# Minibinder mutations at the surface of a WXG100 protein

The target is a WXG100 family type VII secretion target from Thermomonospora echinospora.

Target sequence: MLELHGKVLMDAATDLLGRKGELSRELSLAVSALNGLGAFWGGDEAGQAFYTGQGGGGGYQTRSQAIVTEIEAIIDGYEKTALGLQQMSRNTDQANWNVVISLPKVSK

Starting binder sequence: MKILELIDKVFDASEDIDELIDVIVAIYERKKDEGDDDDEKFIKRLEKIIKAFRILGSLDEIEEEEIEKLSKVLDENDL

All structures and binding outcomes here are computer predictions, judged by how a model scores the interface, and none is measured.

## Contacts along both binder helices

The first candidate, Leu59Ser + Glu66Thr, makes the modelled interaction much weaker. In the starting design, binder Leu59 rests on target Leu23, while Glu66 lies against target Leu16 and Arg19, near the like-charged Asp15. Both replacements are shorter and may fail to reach these partners, but the candidate has no reliable pose to confirm this.

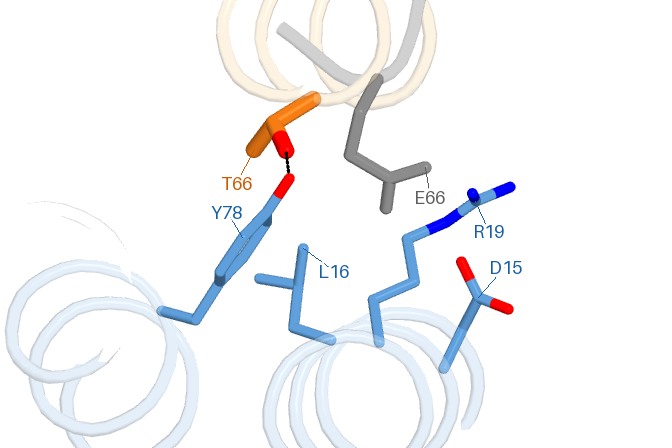
Glu66Thr near target Asp15, Leu16, Arg19 and Tyr78, with the old side chain gray, the new one orange and target residues blue. These views use one predicted model apiece and draw its polar contacts as dashes; the description keeps to bonds found in a majority of the models.

Leu6Phe + Val23Ile is inferior to the parent by the score. On binder helix 1, Leu6 meets target Tyr78 and Val23 only grazes target Phe50. Both mutations add hydrophobic bulk, but the model cannot place the candidate with confidence, so the cause remains open.

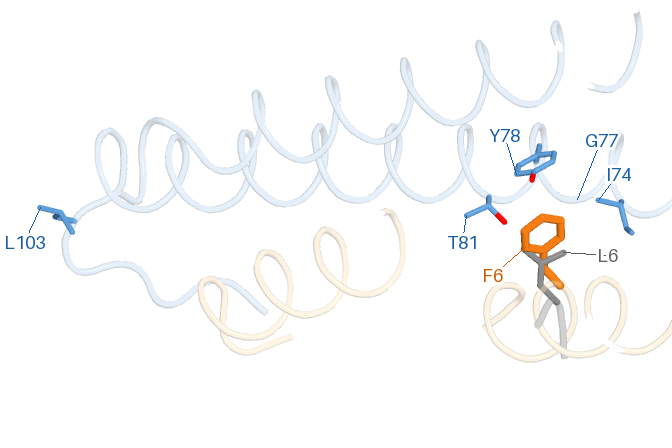
Leu6Phe beside target Ile74, Gly77, Tyr78 and Thr81.

With Ala13Pro + Leu56Phe + Glu66Arg + Glu76Tyr, predicted binding falls sharply, again without a dependable pose. Proline may disrupt binder helix 1, phenylalanine may crowd the space Leu56 occupies among target Leu27, Ala30 and Ile71, and Arg66 may repel target Arg19. Binder Glu76 has no lasting contact to lose. The starting design remains the parent.

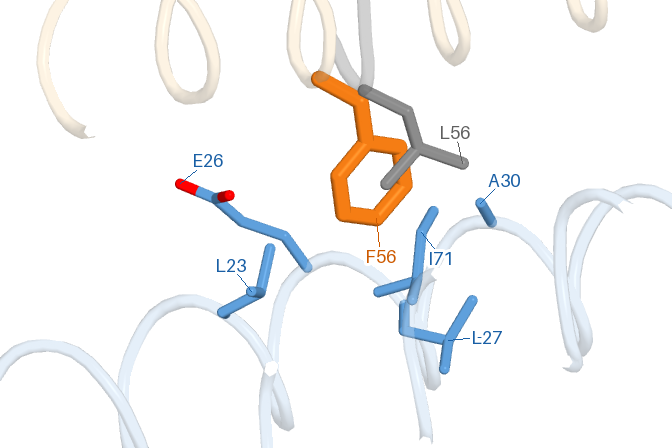
Leu56Phe, laid onto the parent's pose, near target Leu23, Glu26, Leu27, Ala30 and Ile71.

## The target's Phe50 region and N-terminus

Lys2Met + Val23Tyr + Asn77Met strengthens the modelled interaction and becomes the parent. Where valine hardly reaches the target, binder Tyr23 lies against target Phe50, Gly59 and Arg63 and hydrogen-bonds to the Phe50 backbone. Binder Met77 gives up asparagine's hydrogen bond to target His5 but covers His5, Val8 and Leu9. Position 2 makes no stable contact before or after. The added packing plausibly outweighs the loss of a salt bridge between binder Glu19 and target Arg63.

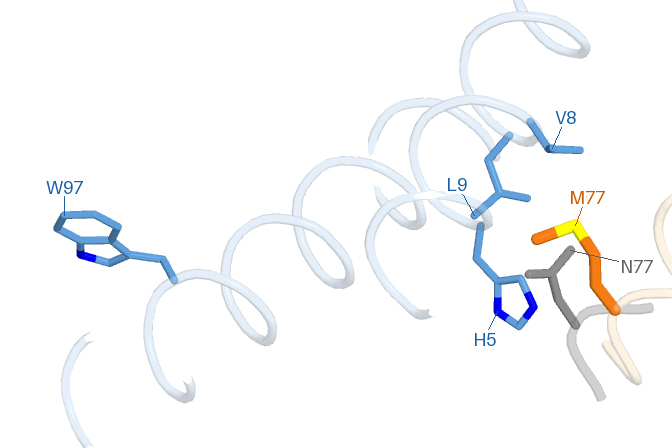
Asn77Met with target His5, Val8, Leu9 and Trp97.

Ile27Phe + Phe42Leu is superior by the score, and both mutations are carried forward. Binder Ile27 touches only target Phe50, whereas Phe27 also covers Ala46 and Gly47, small residues that leave room for a ring. On helix 2, Leu42 retains the contact with target Trp41 and adds Phe40. Binder Tyr23 also gains target Tyr60 and a hydrogen bond to the Ala49 backbone, suggesting a closer fit across this patch.

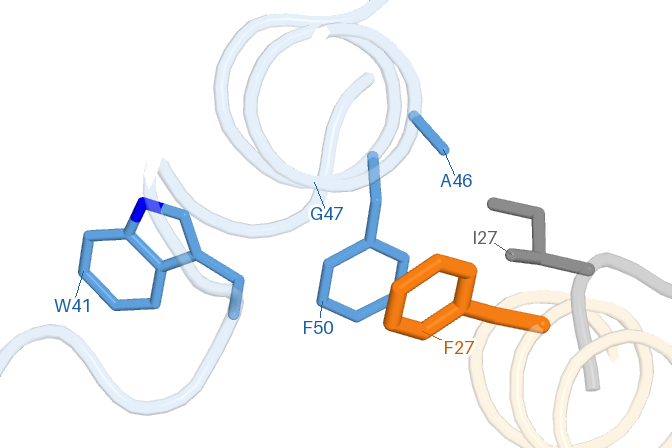
Ile27Phe among target Trp41, Ala46, Gly47 and Phe50.

## The middle of helix 2 and the helix 1 face

The modelled interaction weakens with Arg45Lys + Leu56Ala + Leu59Asp + Leu74Tyr. Binder position 45 shifts from target Phe40 to Leu37, while the other three positions disengage. Leu56 in the parent covers target Ala30 and Ile71, Leu59 meets Glu26, and Leu74 brushes Leu9, Leu85 and Met88. Removing these leucines probably costs hydrophobic burial, and Asp59 may also be repelled by target Glu26.

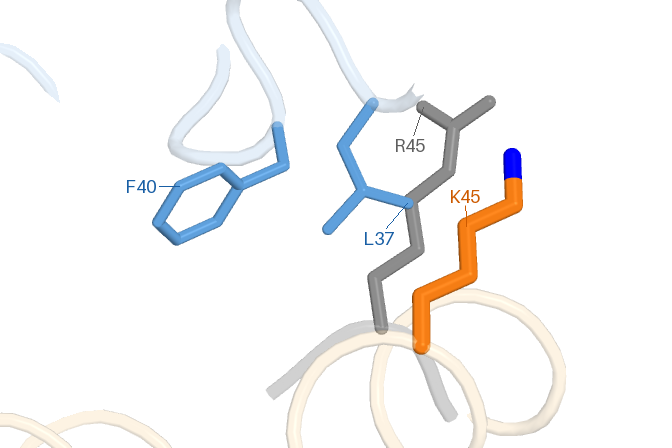
Arg45Lys next to target Leu37 and Phe40.

Met1Thr + Ile24Arg also scores as inferior to the parent. Binder Met1 loses target Gly77, Ile24 loses target Phe50 and Tyr60, and the binder adopts a different pose. A charged arginine may be hard to accommodate where isoleucine sits against two aromatic rings, although the changed pose limits any local explanation.

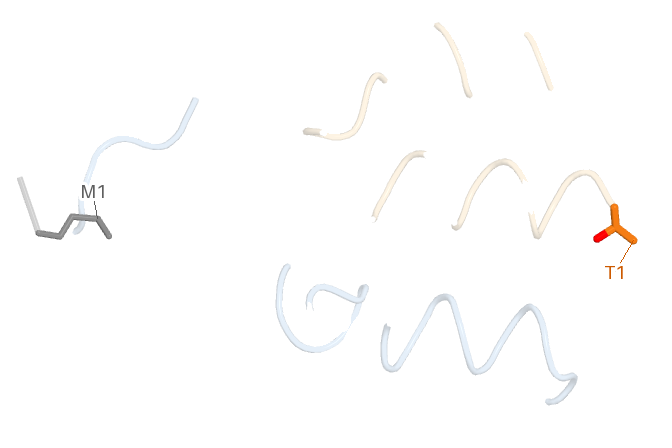
Met1Thr, with the old binder laid onto the new pose and no target residue near enough to draw.

## Around target Tyr78 and Arg63

Glu63Met + Ile67Leu makes the modelled interaction much stronger and gives the next parent. Binder Glu63 forms a salt bridge with target Arg19 and a hydrogen bond to Tyr78. Met63 forms neither, yet keeps the packing against target Leu23 and Tyr78, and binder Leu67 meets Tyr78 as isoleucine does. The contacts alone do not explain so large a gain. One possibility is that burying a carboxylate here costs more than its polar bonds return.

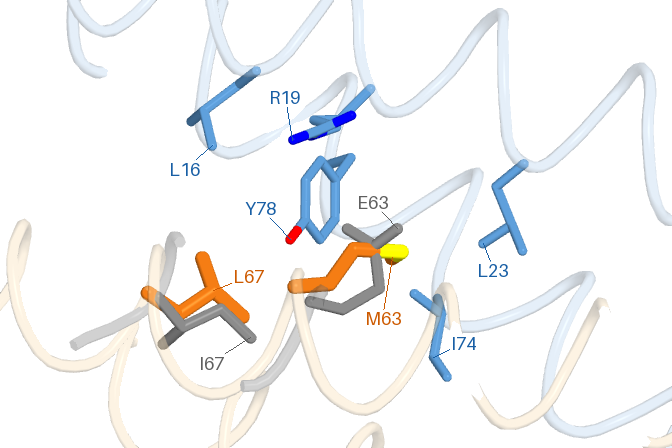
Glu63Met + Ile67Leu near target Leu16, Arg19, Leu23, Ile74 and Tyr78.

Ala13Leu + Glu19Gln + Tyr23Phe + Ile62Val leaves predicted binding essentially unchanged, and the parent is retained. Binder Leu13 reaches target Ile67, Glu70, Ile71 and Ile74, well beyond the reach of alanine. Phe23 preserves the ring packing but lacks the hydroxyl that bonds to the backbone of target Ala49 and Phe50. Binder positions 19 and 62 stay peripheral. Gains and losses may cancel, or each may matter little.

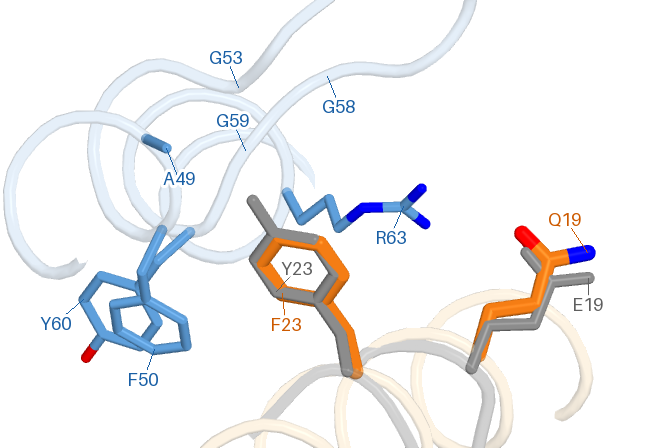
Tyr23Phe and Glu19Gln near target Ala49, Phe50, Gly59, Tyr60 and Arg63.

## Helix 2 from target Phe40 to Leu85

Arg45Lys + Ile49Ala + Phe53Leu + Ile55Asp proves superior by the score and replaces the parent. Binder Lys45 keeps arginine's contacts with target Leu37 and Phe40 and adds a hydrogen bond to the Leu37 backbone. The other mutations shed contacts: Ala49 loses target Leu34 and Leu37 but keeps Phe40, Leu53 loses target Ile67 but keeps Leu34, and Asp55 scarcely reaches Glu26. Smaller side chains may let the helix settle more comfortably. Arg45Lys also occurs in an earlier, inferior candidate, so it does not guarantee a gain.

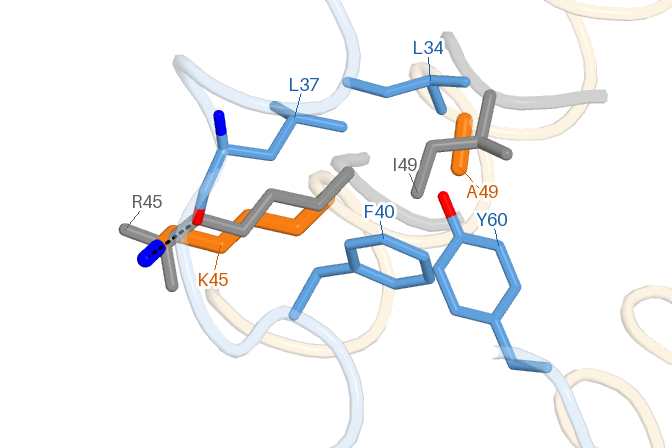
Ile49Ala and Arg45Lys with target Leu34, Leu37, Phe40 and Tyr60.

For Lys45Arg + Glu66Leu + Leu74Pro + Asp78Glu, the modelled interaction is far weaker. Binder Glu66 in this parent forms a salt bridge with target Arg19 and a hydrogen bond to Tyr78, whereas Leu66 only meets Leu16. Arg45 loses target Leu37, and Pro74 loses Leu85 and may bend the helix. Binder position 78 stays off the target. Any of the three losses could contribute.

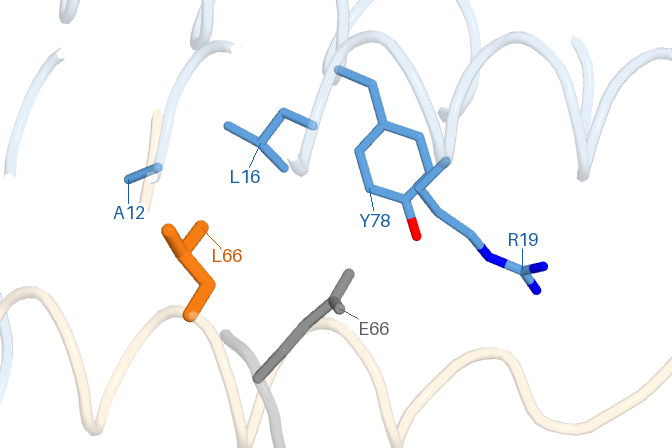
Glu66Leu near target Ala12, Leu16, Arg19 and Tyr78.

Ala52Phe + Leu79Val comes out inferior by the score. Binder Phe52 adds target Ala33 to the existing Leu34 contact, but nearby Leu53 loses Leu34 and Leu56 loses Ala30, as if the ring props the helix away. At the binder's C-terminus, the shorter Val79 no longer reaches target Met88.

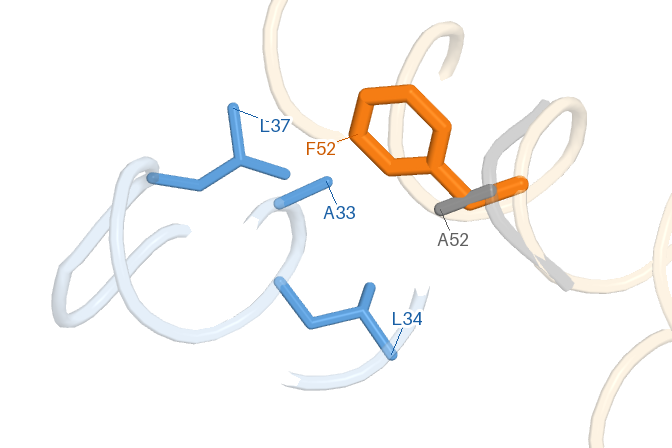
Ala52Phe beside target Ala33, Leu34 and Leu37.

Predicted binding also declines with Leu42Lys + Ala49Val. Binder Leu42 lies against target Phe40 and Trp41, while lysine only skims Phe40, probably because its charge suits this aromatic patch poorly. Val49 exchanges Phe40 for target Leu34 and Leu37. Binder Asp55 also moves close to the like-charged target Glu26.

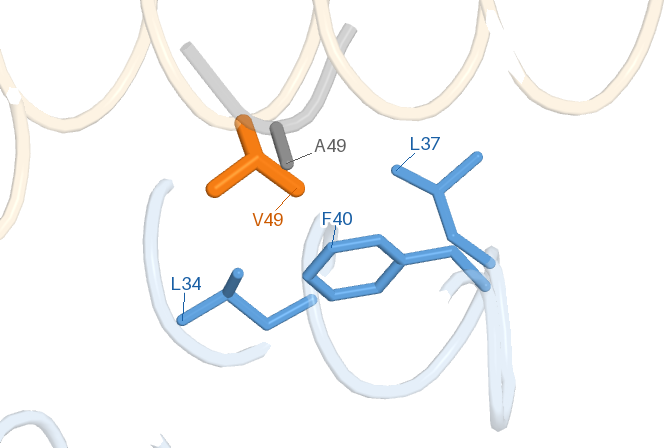
Ala49Val with target Leu34, Leu37 and Phe40.

Leu74Lys + Asp78Leu weakens the modelled interaction greatly. Binder Lys74 abandons target Leu85, and Leu78 offers only a glancing contact with Ile101 in return. The distant hydrogen bond from binder Lys45 also disappears. Tyrosine, proline and lysine at position 74 all fail to engage the target, suggesting that leucine fits best among them, though none is tested alone.

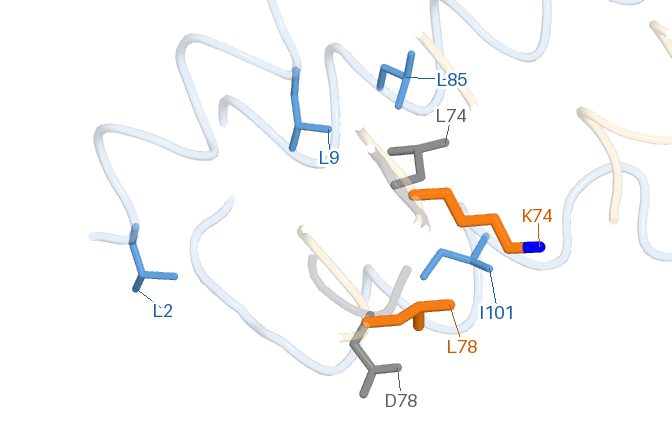
Leu74Lys + Asp78Leu near target Leu2, Leu9, Leu85 and Ile101.

## The aromatic patch and the Arg19–Tyr78 site

Ile17Trp + Tyr23Phe + Asp55Tyr is inferior by the score. Binder Trp17 adds target Ile71 to its Ile67 contact, and Tyr55 packs against and hydrogen-bonds to target Glu26. However, Phe23 loses the bond to the target Phe50 backbone, binder Ile24 loses Tyr60, and Lys45 loses its packing on Leu37. Because Tyr23Phe also appears in a neutral candidate, the new bulky rings may share responsibility by displacing other contacts.

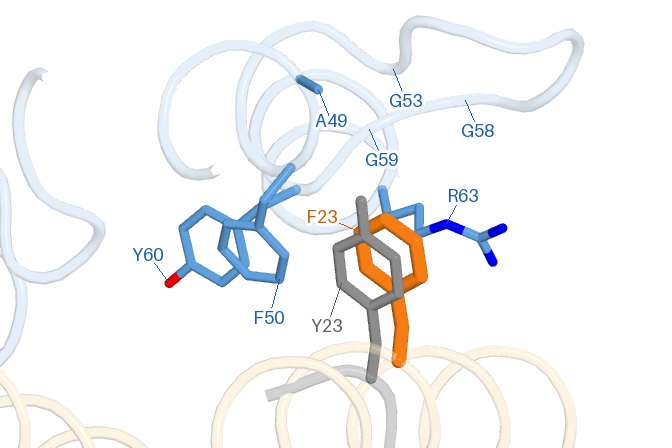
Tyr23Phe near target Ala49, Phe50, Gly59, Tyr60 and Arg63.

Phe27Val + Leu42Phe + Met63Glu + Glu66Asp produces a much weaker modelled interaction. Binder Val27 touches target Phe40 and Phe50 but gives up Trp41, Ala46 and Gly47, and Phe42 also loses Trp41. Glu63 regains a hydrogen bond to target Tyr78 but loses Leu23. The shorter Asp66 keeps the Arg19 salt bridge without the bond to Tyr78. Reduced hydrophobic coverage at both sites is a plausible cause.

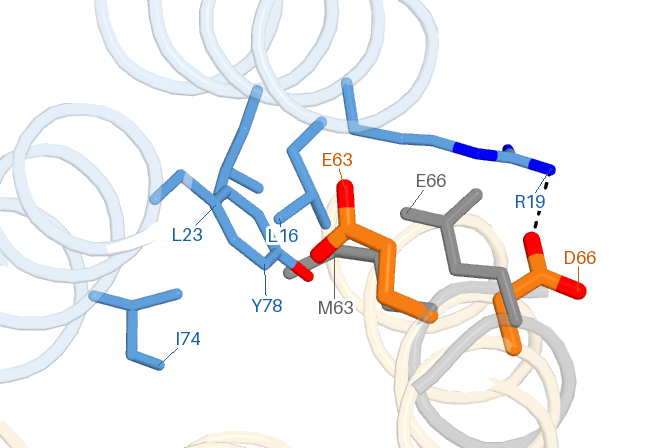
Met63Glu and Glu66Asp near target Leu16, Arg19, Leu23, Ile74 and Tyr78.

Leu67Ala + Asp78Ile is far inferior to the parent by the score. Binder Ala67 is too short to reach target Tyr78, while position 78 makes no lasting contact in either form. Binder Lys45 also releases target Leu37, and a new salt bridge from Lys69 to target Asp15 does not compensate. Lost packing on Tyr78 is the most direct explanation, although every candidate that replaces binder Asp78 fares poorly.

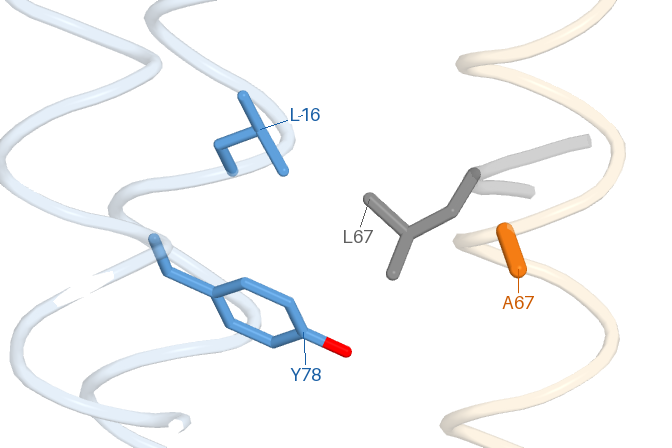
Leu67Ala beside target Leu16 and Tyr78.

## The resulting complex

The best design carries Lys2Met + Val23Tyr + Ile27Phe + Phe42Leu + Arg45Lys + Ile49Ala + Phe53Leu + Ile55Asp + Glu63Met + Ile67Leu + Asn77Met. Its modelled interaction is much stronger than that of the starting design, and its interface is predicted with confidence.

Final binder sequence: MMILELIDKVFDASEDIDELIDYIVAFYERKKDEGDDDDEKLIKKLEKAIKALRDLGSLDEIMEEELEKLSKVLDEMDL

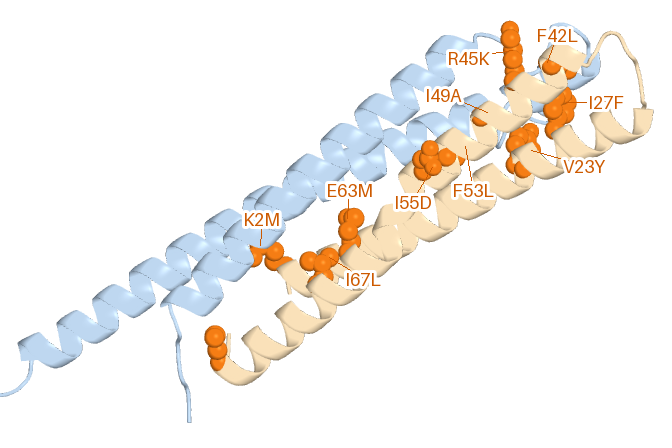
The whole final complex, with the target pale blue, the binder pale orange and side chains that differ from the start as orange spheres.

## What the predictions favor on this target

The predictions favor a long, mainly hydrophobic contact along both binder helices, though every mutation is assessed alongside others. The target's Phe40, Trp41, Phe50 and Tyr60 region suits binder Tyr23 and Phe27, supported by aliphatic Leu20, Ile24 and Leu42. Along target Leu23 to Leu37, the preferred binder pattern is alanine at 49 and 52 with leucine at 53, 56 and 59. Target Tyr78 takes binder Met63 and Leu67, and the patch formed by target Val8, Leu9, Leu85 and Met88 takes binder Leu70, Leu74, Met77 and Leu79.

The favored polar contacts come from binder Glu66 to target Arg19 and Tyr78, and from binder Tyr23 and Lys45 to the target backbone, with the Tyr23 bond appearing dispensable in one candidate. The predictions argue against charge at binder positions 24, 42, 59, 63 and 74, proline within the helices, shortening the leucines at 56, 59 and 67, and replacing Glu66. Large rings at 17, 52, 55 and 56 also appear only in inferior candidates, so added contact alone is a poor guide to predicted strength.